User: The target is segregation and condensation protein B: METKRVIEAILFCSKDPVSLEKLMGVLPKETNRSIRHALEELASEYEKENRSFQLMEVAGGYQLATRPEYMEMVMKFFRKKRPKLSLPALETVSIIAYKQPVTRAEIERIRGVGVEGVLDTLLDRNLIRVAGRAKKPGGPLLYRTTREFLKYFDLKSLGDLPRIEPPHEGD
The starting minibinder is: ELKKEIQFIIEAIEILEEIEEAAEEIYDSEDLTEDEKMEIKKFIKFLEKIYNNLYKLLLKVIYEKAEERVFKRKKKK

The predicted pose of the binder on its target:
């Protein structure tokens, strides 16, 4: 069986990015270099033939993904309105929504963990934006929600955020 | 616990979105009368209202639990 077609079949059936290590595990006669060459051949082939999908290197692995120009029609076909957010992203965006304008340090204090990667995700999806710098030493960035945040949560304005109850000992 | 409540809300949203997808598939069927299409469209609108409200509830619940955690840390100081 041709190596690049085996790799293509694996990528086609995979939900998540596939690492080189996993590909080598399935193809023990292949070297790291031979698998990389096969991946490069697949990527070149898809581009030359103007395929609707492309090979992407993501999170230390490889996956097939729809080209951006087809994404609107693909989402229409699957009737998806809002891409899902991970629980850490939901927690972080909720804090920003209610506390904005807010710095990374303030978010981390509330969450108790680092949030750099989650902030990058929220920025990439345009659910939050940088809204200036705090008047504190170092001038840390301030974050706010965007119009896309309002659309994601079906809110007319920030004034329509659900009211919260203040914390109390009984809870 | 805290994350279980949030997970239940997320799961409820996912189930409602799946039901909506099925209803939209039926709506696109060629075998429906105009009255039947209207009833399915009403049902779809009703589902959208419910899970949109669940998304807003999710924001509220997540934030309130985060604030409770901060409040408890302050009291222990």
């Amino acid at each position: 069986m041709e190596t690049k077609r085996v790799i293509e079949a694996i990528l086609f059936c995979s939900k998540d990015p596939v690492s080189l290590e996993k590909l080598m595990g399935v193809l023990p006669k292949e070297t790291n270099r031979s698998i990389r060459h096969a991946l490069e051949e697949l990527a070149s082939e898809y581009e030359k033939e103007n395929r609707s999908f492309q090979l992407m290197e993501v999170a230390g692995g490889y996956q097939l993904a729809t080209r951006p120009e087809y994404m609107e029609m693909v989402m229409k076909f699957f009737r998806k309105k809002r891409p899902k957010l991970s629980l850490p992203a939901l927690e972080t965006v909720s804090i920003i929504a209610y506390k904005q304008p807010v710095t990374r340090a303030e978010i981390e204090r509330i969450r108790g963990v680092g949030v750099e990667g989650v902030l990058d995700t929220l920025l990439d999806r345009n659910l939050i934006r940088v809204a200036g710098r705090a008047k504190k030493p170092g001038g840390p960035l301030l974050y706010r929600t965007t119009r896309e945040f309002l659309k994601y949560f079906d809110l007319k304005s920030l004034g329509d955020l659900p009211r919260i109850e203040p914390p109390h000992e009984g809870d | 616990e805290l994350k279980k409540e949030i997970q239940f809300i997320i799961e409820a949203i996912e189930i409602l979105e799946e039901i909506e997808e099925a209803a939209e598939e039926i709506y696109d069927s060629e075998d429906l009368t105009e009255d039947e299409k209207m009833e399915i469209k009403k049902f779809i609108k009703f589902l959208e209202k419910i899970y949109n409200n669940l998304y807003k509830l999710l924001l509220k619940v997540i934030y309130e639990k985060a604030e409770e955690r901060v409040f408890k840390r302050k009291k222990k100081k």
Where do they meet?

Expert: Mainly, the binder's second helix lies against target helices bearing L90, E91, S94 and F153, and loops bearing D154, P162 and I164. All structures and binding effects here are computed predictions, not experimental findings.

User: Each step alters the parent sequence, the best design so far. Would you expect N52F+V70M to loosen the binder's hold?

Expert: No, the predicted hold tightens, and this becomes the parent sequence. Both changes are in the second helix. F52 gives up asparagine's hydrogen bonds to target R82 and D154 and rests against those residues and F153. M70 keeps valine's contact with target I110 and also reaches R109. Added nonpolar contact plausibly helps, though neither change is tested alone.

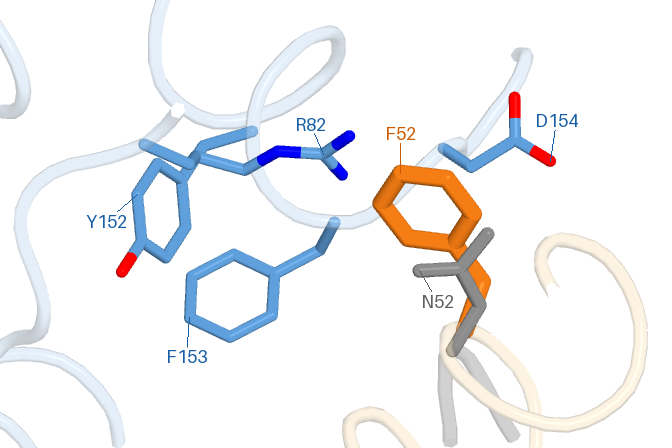
N52F beside target R82, Y152, F153 and D154, with the old side chain gray, the new one orange and target residues blue. Only one of the repeated predictions is pictured each time, with dashes for its possible hydrogen bonds; only those that persist from model to model count as bonds in the text.

User: Is Y51W+E64D neutral as far as binding goes?

Expert: No, it's predicted to be very detrimental, so it is dropped. In the parent's second helix, Y51 only grazes target R82, while E64 lies against target I164. The variant has no reliable placement on the target, so contacts cannot show whether the larger ring or shorter acid is responsible.

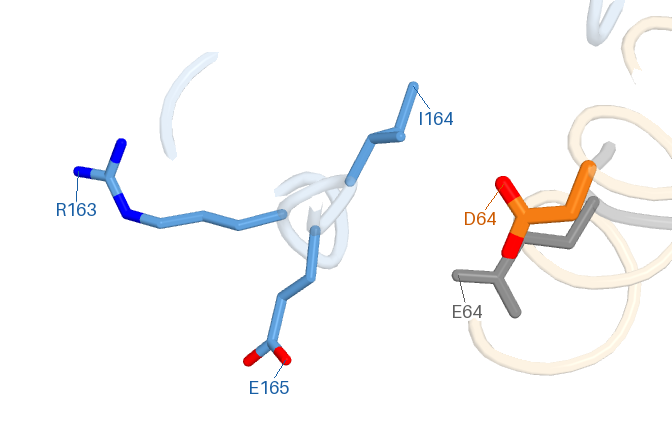
E64D with target R163, I164 and E165.

User: How would E24Y+R69H change the interaction?

Expert: It would be expected to weaken it greatly, so the parent stays. In the first helix, position 24 trades a salt bridge with target K81 for contact with M75 and R79. In the second, position 69 loses its bridge to target E91. Losing these charge pairs may outweigh the new packing.

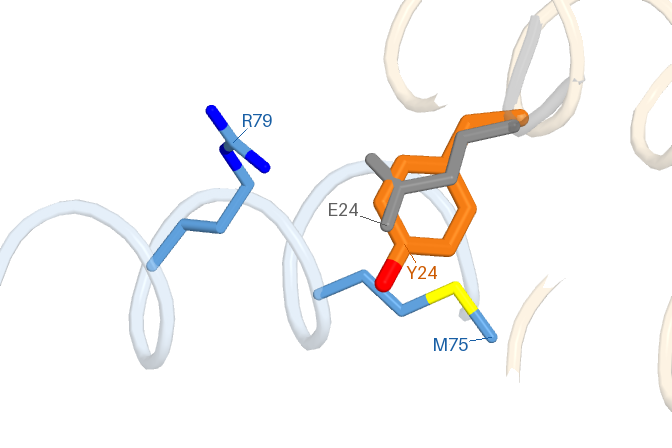
E24Y near target M75 and R79, with the old binder overlaid on the new pose.

User: What's your verdict on K56R+I62L: a help, a hindrance, or neither?

Expert: A help to predicted binding, and both changes carry forward. Midway along the second helix, R56 keeps lysine's contacts and adds a salt bridge to target D154 and a hydrogen bond to the backbone of target F153. L62 still touches target L90 and E91 and now reaches L87. Arginine's extra hydrogen-bond donors and leucine's different branching could each improve the fit.

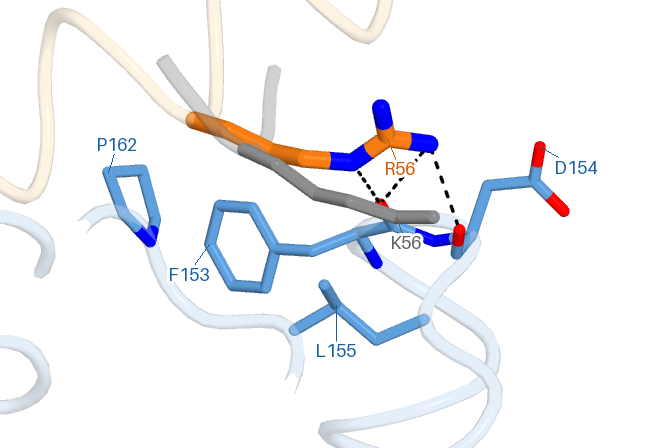
K56R with target F153, D154, L155 and P162.

User: Would you expect E34D+E48N to loosen the hold?

Expert: No, the modelled hold is about the same, and the parent is kept. Neither second-helix glutamate has a lasting target contact. N48 gains a hydrogen bond to target K81, perhaps worth little because water competes for such bonds.

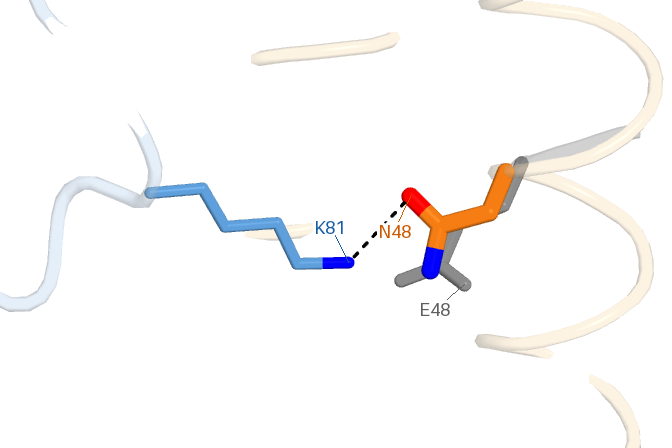
E48N with target K81.

User: Is E34D+Y51F neutral for binding?

Expert: Yes, roughly neutral in the prediction, and it isn't adopted. Binder position 34 stays off the target. F51, lacking tyrosine's hydroxyl, settles against target R82, and binder Y55 gains contacts with target L90 and Y152, without evident benefit.

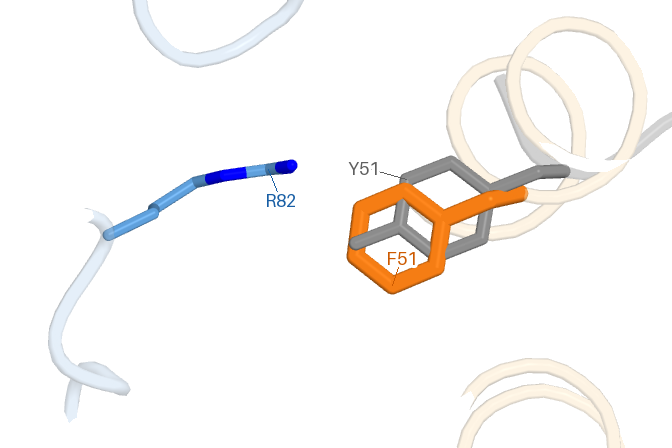
Y51F with target R82.

User: How would R56H+K60A change the interaction?

Expert: It is predicted to strengthen it, giving a new parent sequence. H56 loses arginine's links to target D154 but keeps the backbone hydrogen bond to F153 and contact with L155 and P162. One turn along, A60 still touches target P162 and I164 but leaves R163. Compact side chains may suit this loop, and removing lysine may ease repulsion from target R163; the contacts alone don't explain the gain.

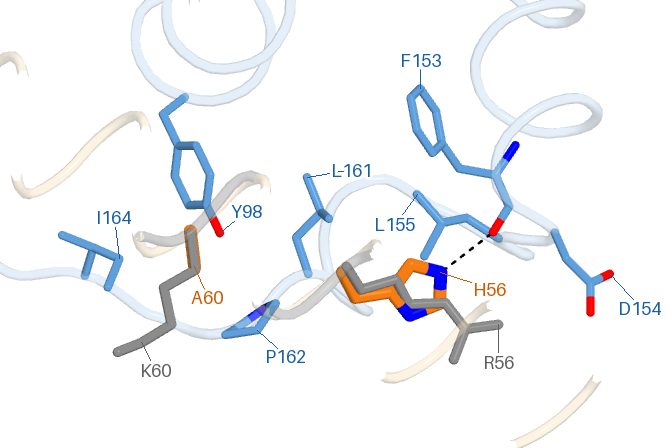
R56H+K60A with target F153, D154, L155, P162 and I164.

User: Is L59A+L62F a help, a hindrance, or neither?

Expert: A major hindrance to predicted binding, so it is discarded. In the parent, L59 sits against target S94 and F153, and L62 against target L87, L90 and E91. No dependable bound arrangement emerges for the variant. Alanine could leave a hollow in this central patch, and phenylalanine could crowd it.

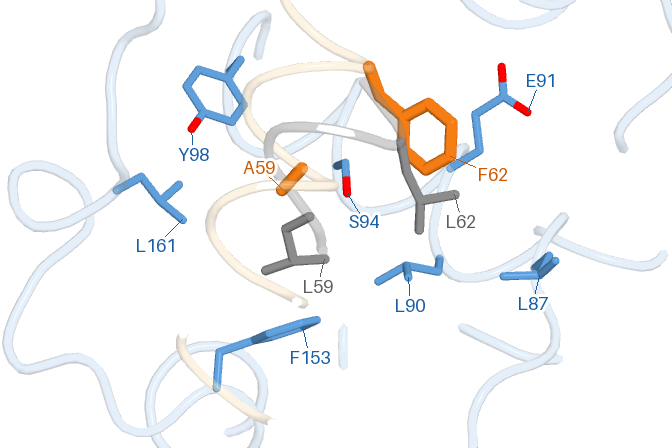
L59A+L62F with target L87, L90, E91, S94 and F153.

User: Would E34D+D35E loosen the hold?

Expert: No, the computed hold is essentially unchanged, and the parent stays. These second-helix positions keep their charge and have no persistent target contact before or after, which probably explains the indifference.

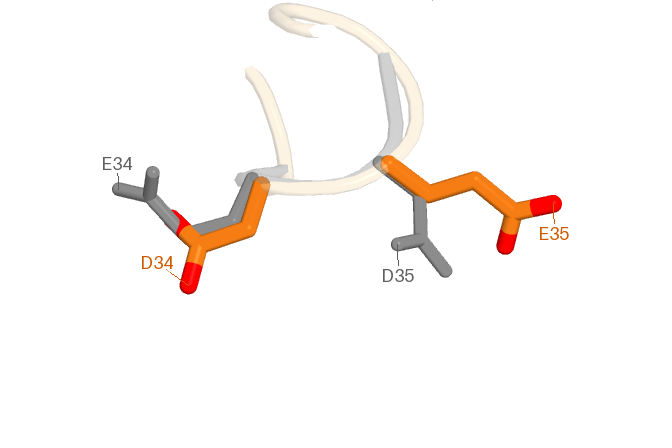
E34D+D35E, with the old binder overlaid on the new pose and no target residue near enough to draw.

User: Is A66K+F71Y neutral for binding?

Expert: No, it's modelled as strongly detrimental and is not kept. Late in the second helix, K66 retains alanine's contact with target E91, adds a salt bridge to it and reaches R111. However, binder R69 loses its own bridge to E91, and Y71 loses phenylalanine's contact with target P167. Binder Y63 and R73 also lose contacts. The lysine may simply displace an existing partner, though the added hydroxyl could share the blame.

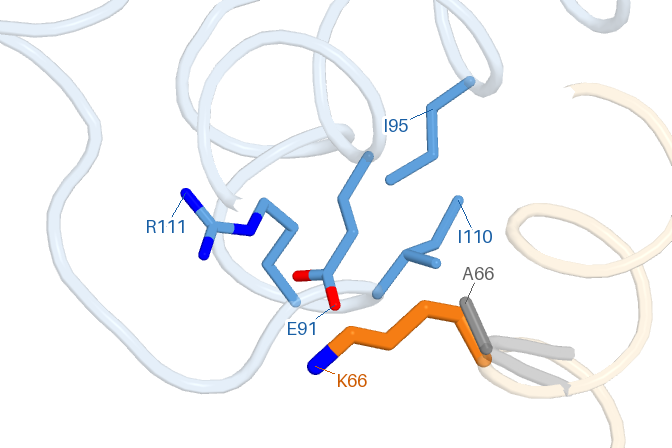
A66K with target E91, I95, I110 and R111.

User: What would L62A+F71P do to the interaction?

Expert: It would weaken it sharply, by prediction, so the parent stands. The variant cannot be placed with confidence. Alanine probably falls short of the target L87 and L90 that leucine reaches, while proline removes the ring touching target P167 and may distort the binder's helix.

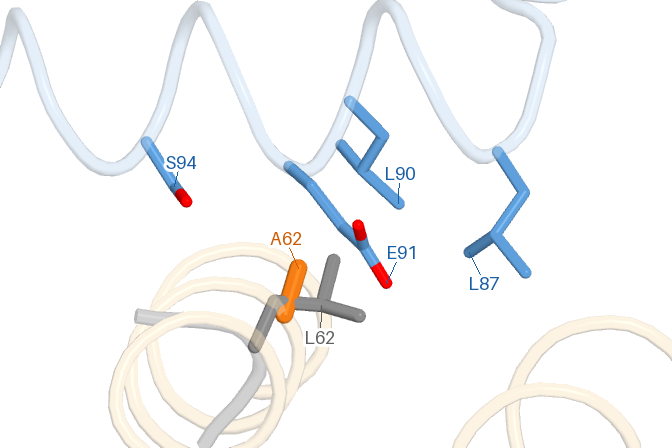
L62A with target L87, L90, E91 and S94.

User: Your verdict on H56M+M70Y: help, hindrance, or neither?

Expert: A hindrance to modelled binding, so it is set aside. M56 still touches target L155 and P162 but loses the hydrogen bond to the F153 backbone. Y70 meets target R109 and I110, as methionine does. Lysine, arginine and histidine at 56 all bond to the target backbone, so the missing donor is a plausible cause.

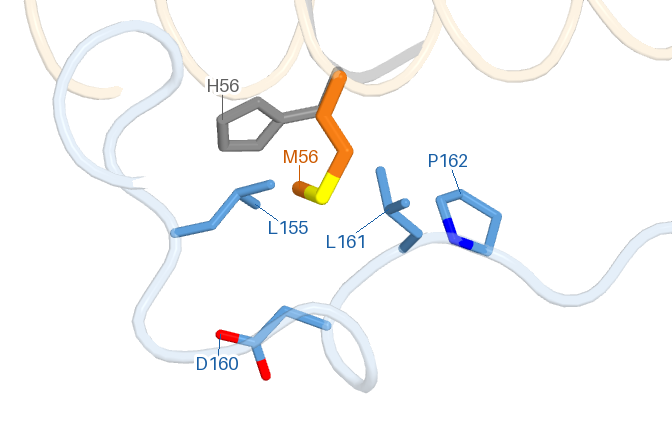
H56M near target L155, L161 and P162, with the old binder overlaid on the new pose.

User: Would you expect Y55D+L58R to loosen the hold?

Expert: Yes, the predicted hold loosens, and the parent remains. In the second helix, D55 keeps contact with target F153 and gains a salt bridge to R82, but loses tyrosine's contact with L90. Binder R58 now leans on that target leucine, which L58 only brushes. Charged groups may be poor cover for this nonpolar surface.

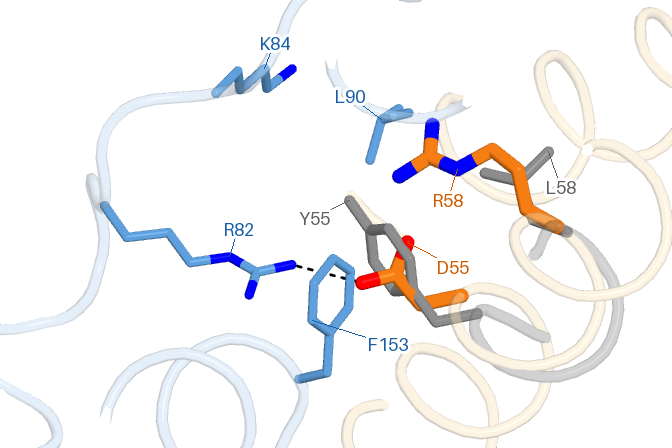
Y55D+L58R with target R82, K84, L90 and F153.

User: Is E17K+L59F neutral as far as binding goes?

Expert: No, it's expected to be highly detrimental and is rejected. There is no trustworthy bound structure to inspect. In the first helix, E17K puts a positive charge where glutamate pairs with target K84, and L59F may overfill leucine's space against target S94 and F153. Either could be responsible.

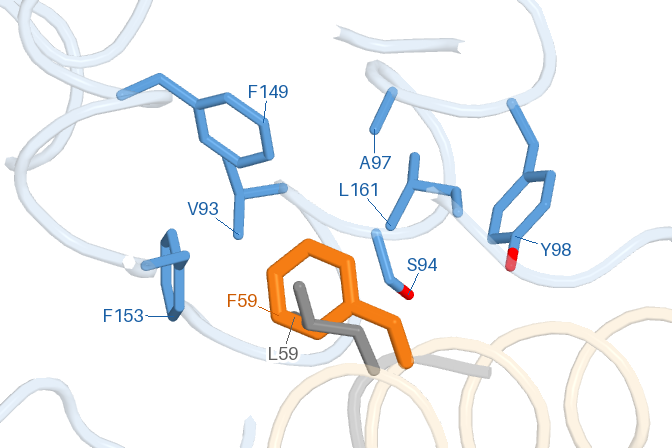
L59F with target V93, S94, Y98, F149 and F153.

User: How would E14Q+F52K change the interaction?

Expert: It would weaken the computed interaction, so the parent is retained. Position 14, in the first helix, has no stable target contact either way. K52 forms a salt bridge with target D154 but loses the ring's contact with F153, suggesting that aromatic packing is worth more here.

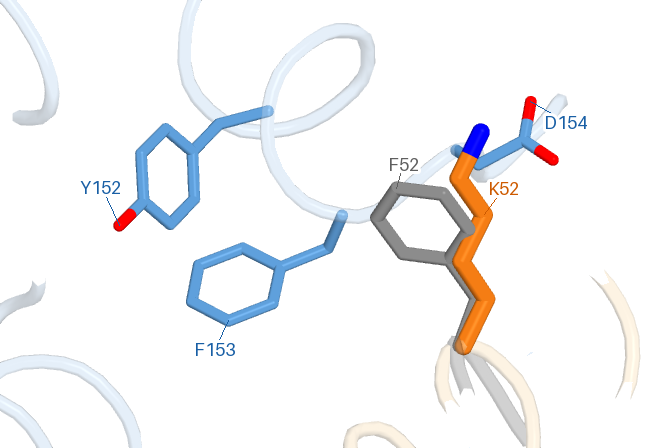
F52K with target Y152, F153 and D154.

User: Would F52R+A60V be a help, a hindrance, or neither?

Expert: A large hindrance to predicted binding, and it isn't carried forward. R52 also trades target F153 for a bridge to D154, and sits near the like-charged target R82. V60 keeps target P162 but loses I164, and binder E67 loses its bridge to target K99. Charge repulsion and valine's branched bulk may both contribute.

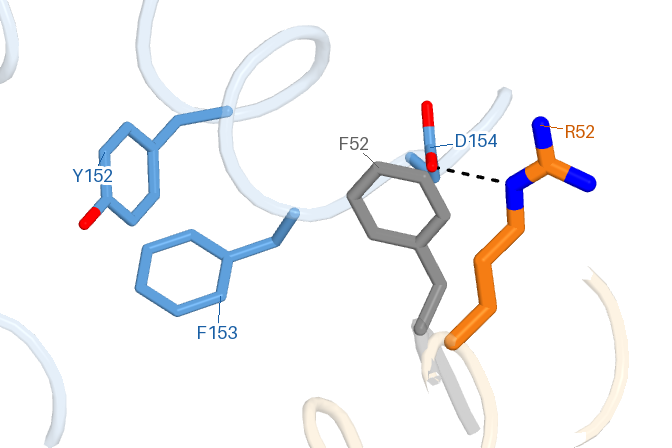
F52R with target Y152, F153 and D154.

User: Which design comes out best?

Expert: The one carrying N52F+K56H+K60A+I62L+V70M, with a confidently modelled interface and far better predicted binding than the start: ELKKEIQFIIEAIEILEEIEEAAEEIYDSEDLTEDEKMEIKKFIKFLEKIYFNLYHLLLAVLYEKAEERMFKRKKKK

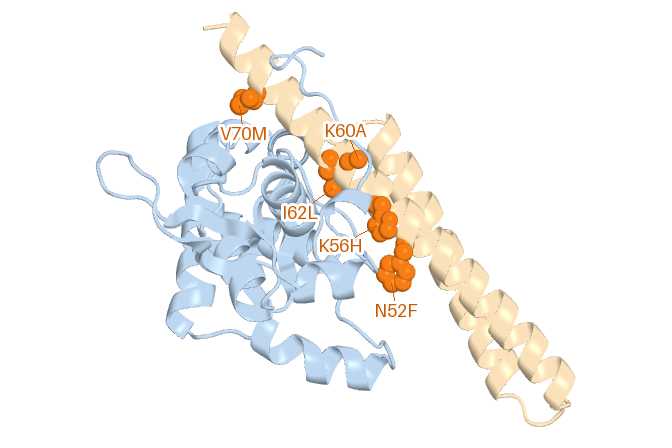
The final complex, with the target pale blue, the binder pale orange and side chains that differ from the start as orange spheres.

User: What does this target want from a binder?

Expert: The predictions favor a helix with a largely nonpolar face: aromatic F52 and Y55 against target F153, leucines at 59 and 62 along the target helix bearing L87, L90 and S94, and Y63 against target I95 and Y98. Beside the target's P162 loop, they favor a hydrogen-bond donor at 56, with histidine paired with a small alanine at 60 doing best. Farther along, binder M70 covers target R109 and I110, and binder F71 meets P167. Binder E17, E67 and R69 supply opposite charges to target K84, K99 and E91, respectively.

They disfavor charges at binder positions 52 and 55, much larger or smaller residues at 59 and 62, and new salt bridges gained at the cost of existing contacts. Conservative swaps away from the interface do little. Because the changes come in pairs, each single-position preference remains an inference.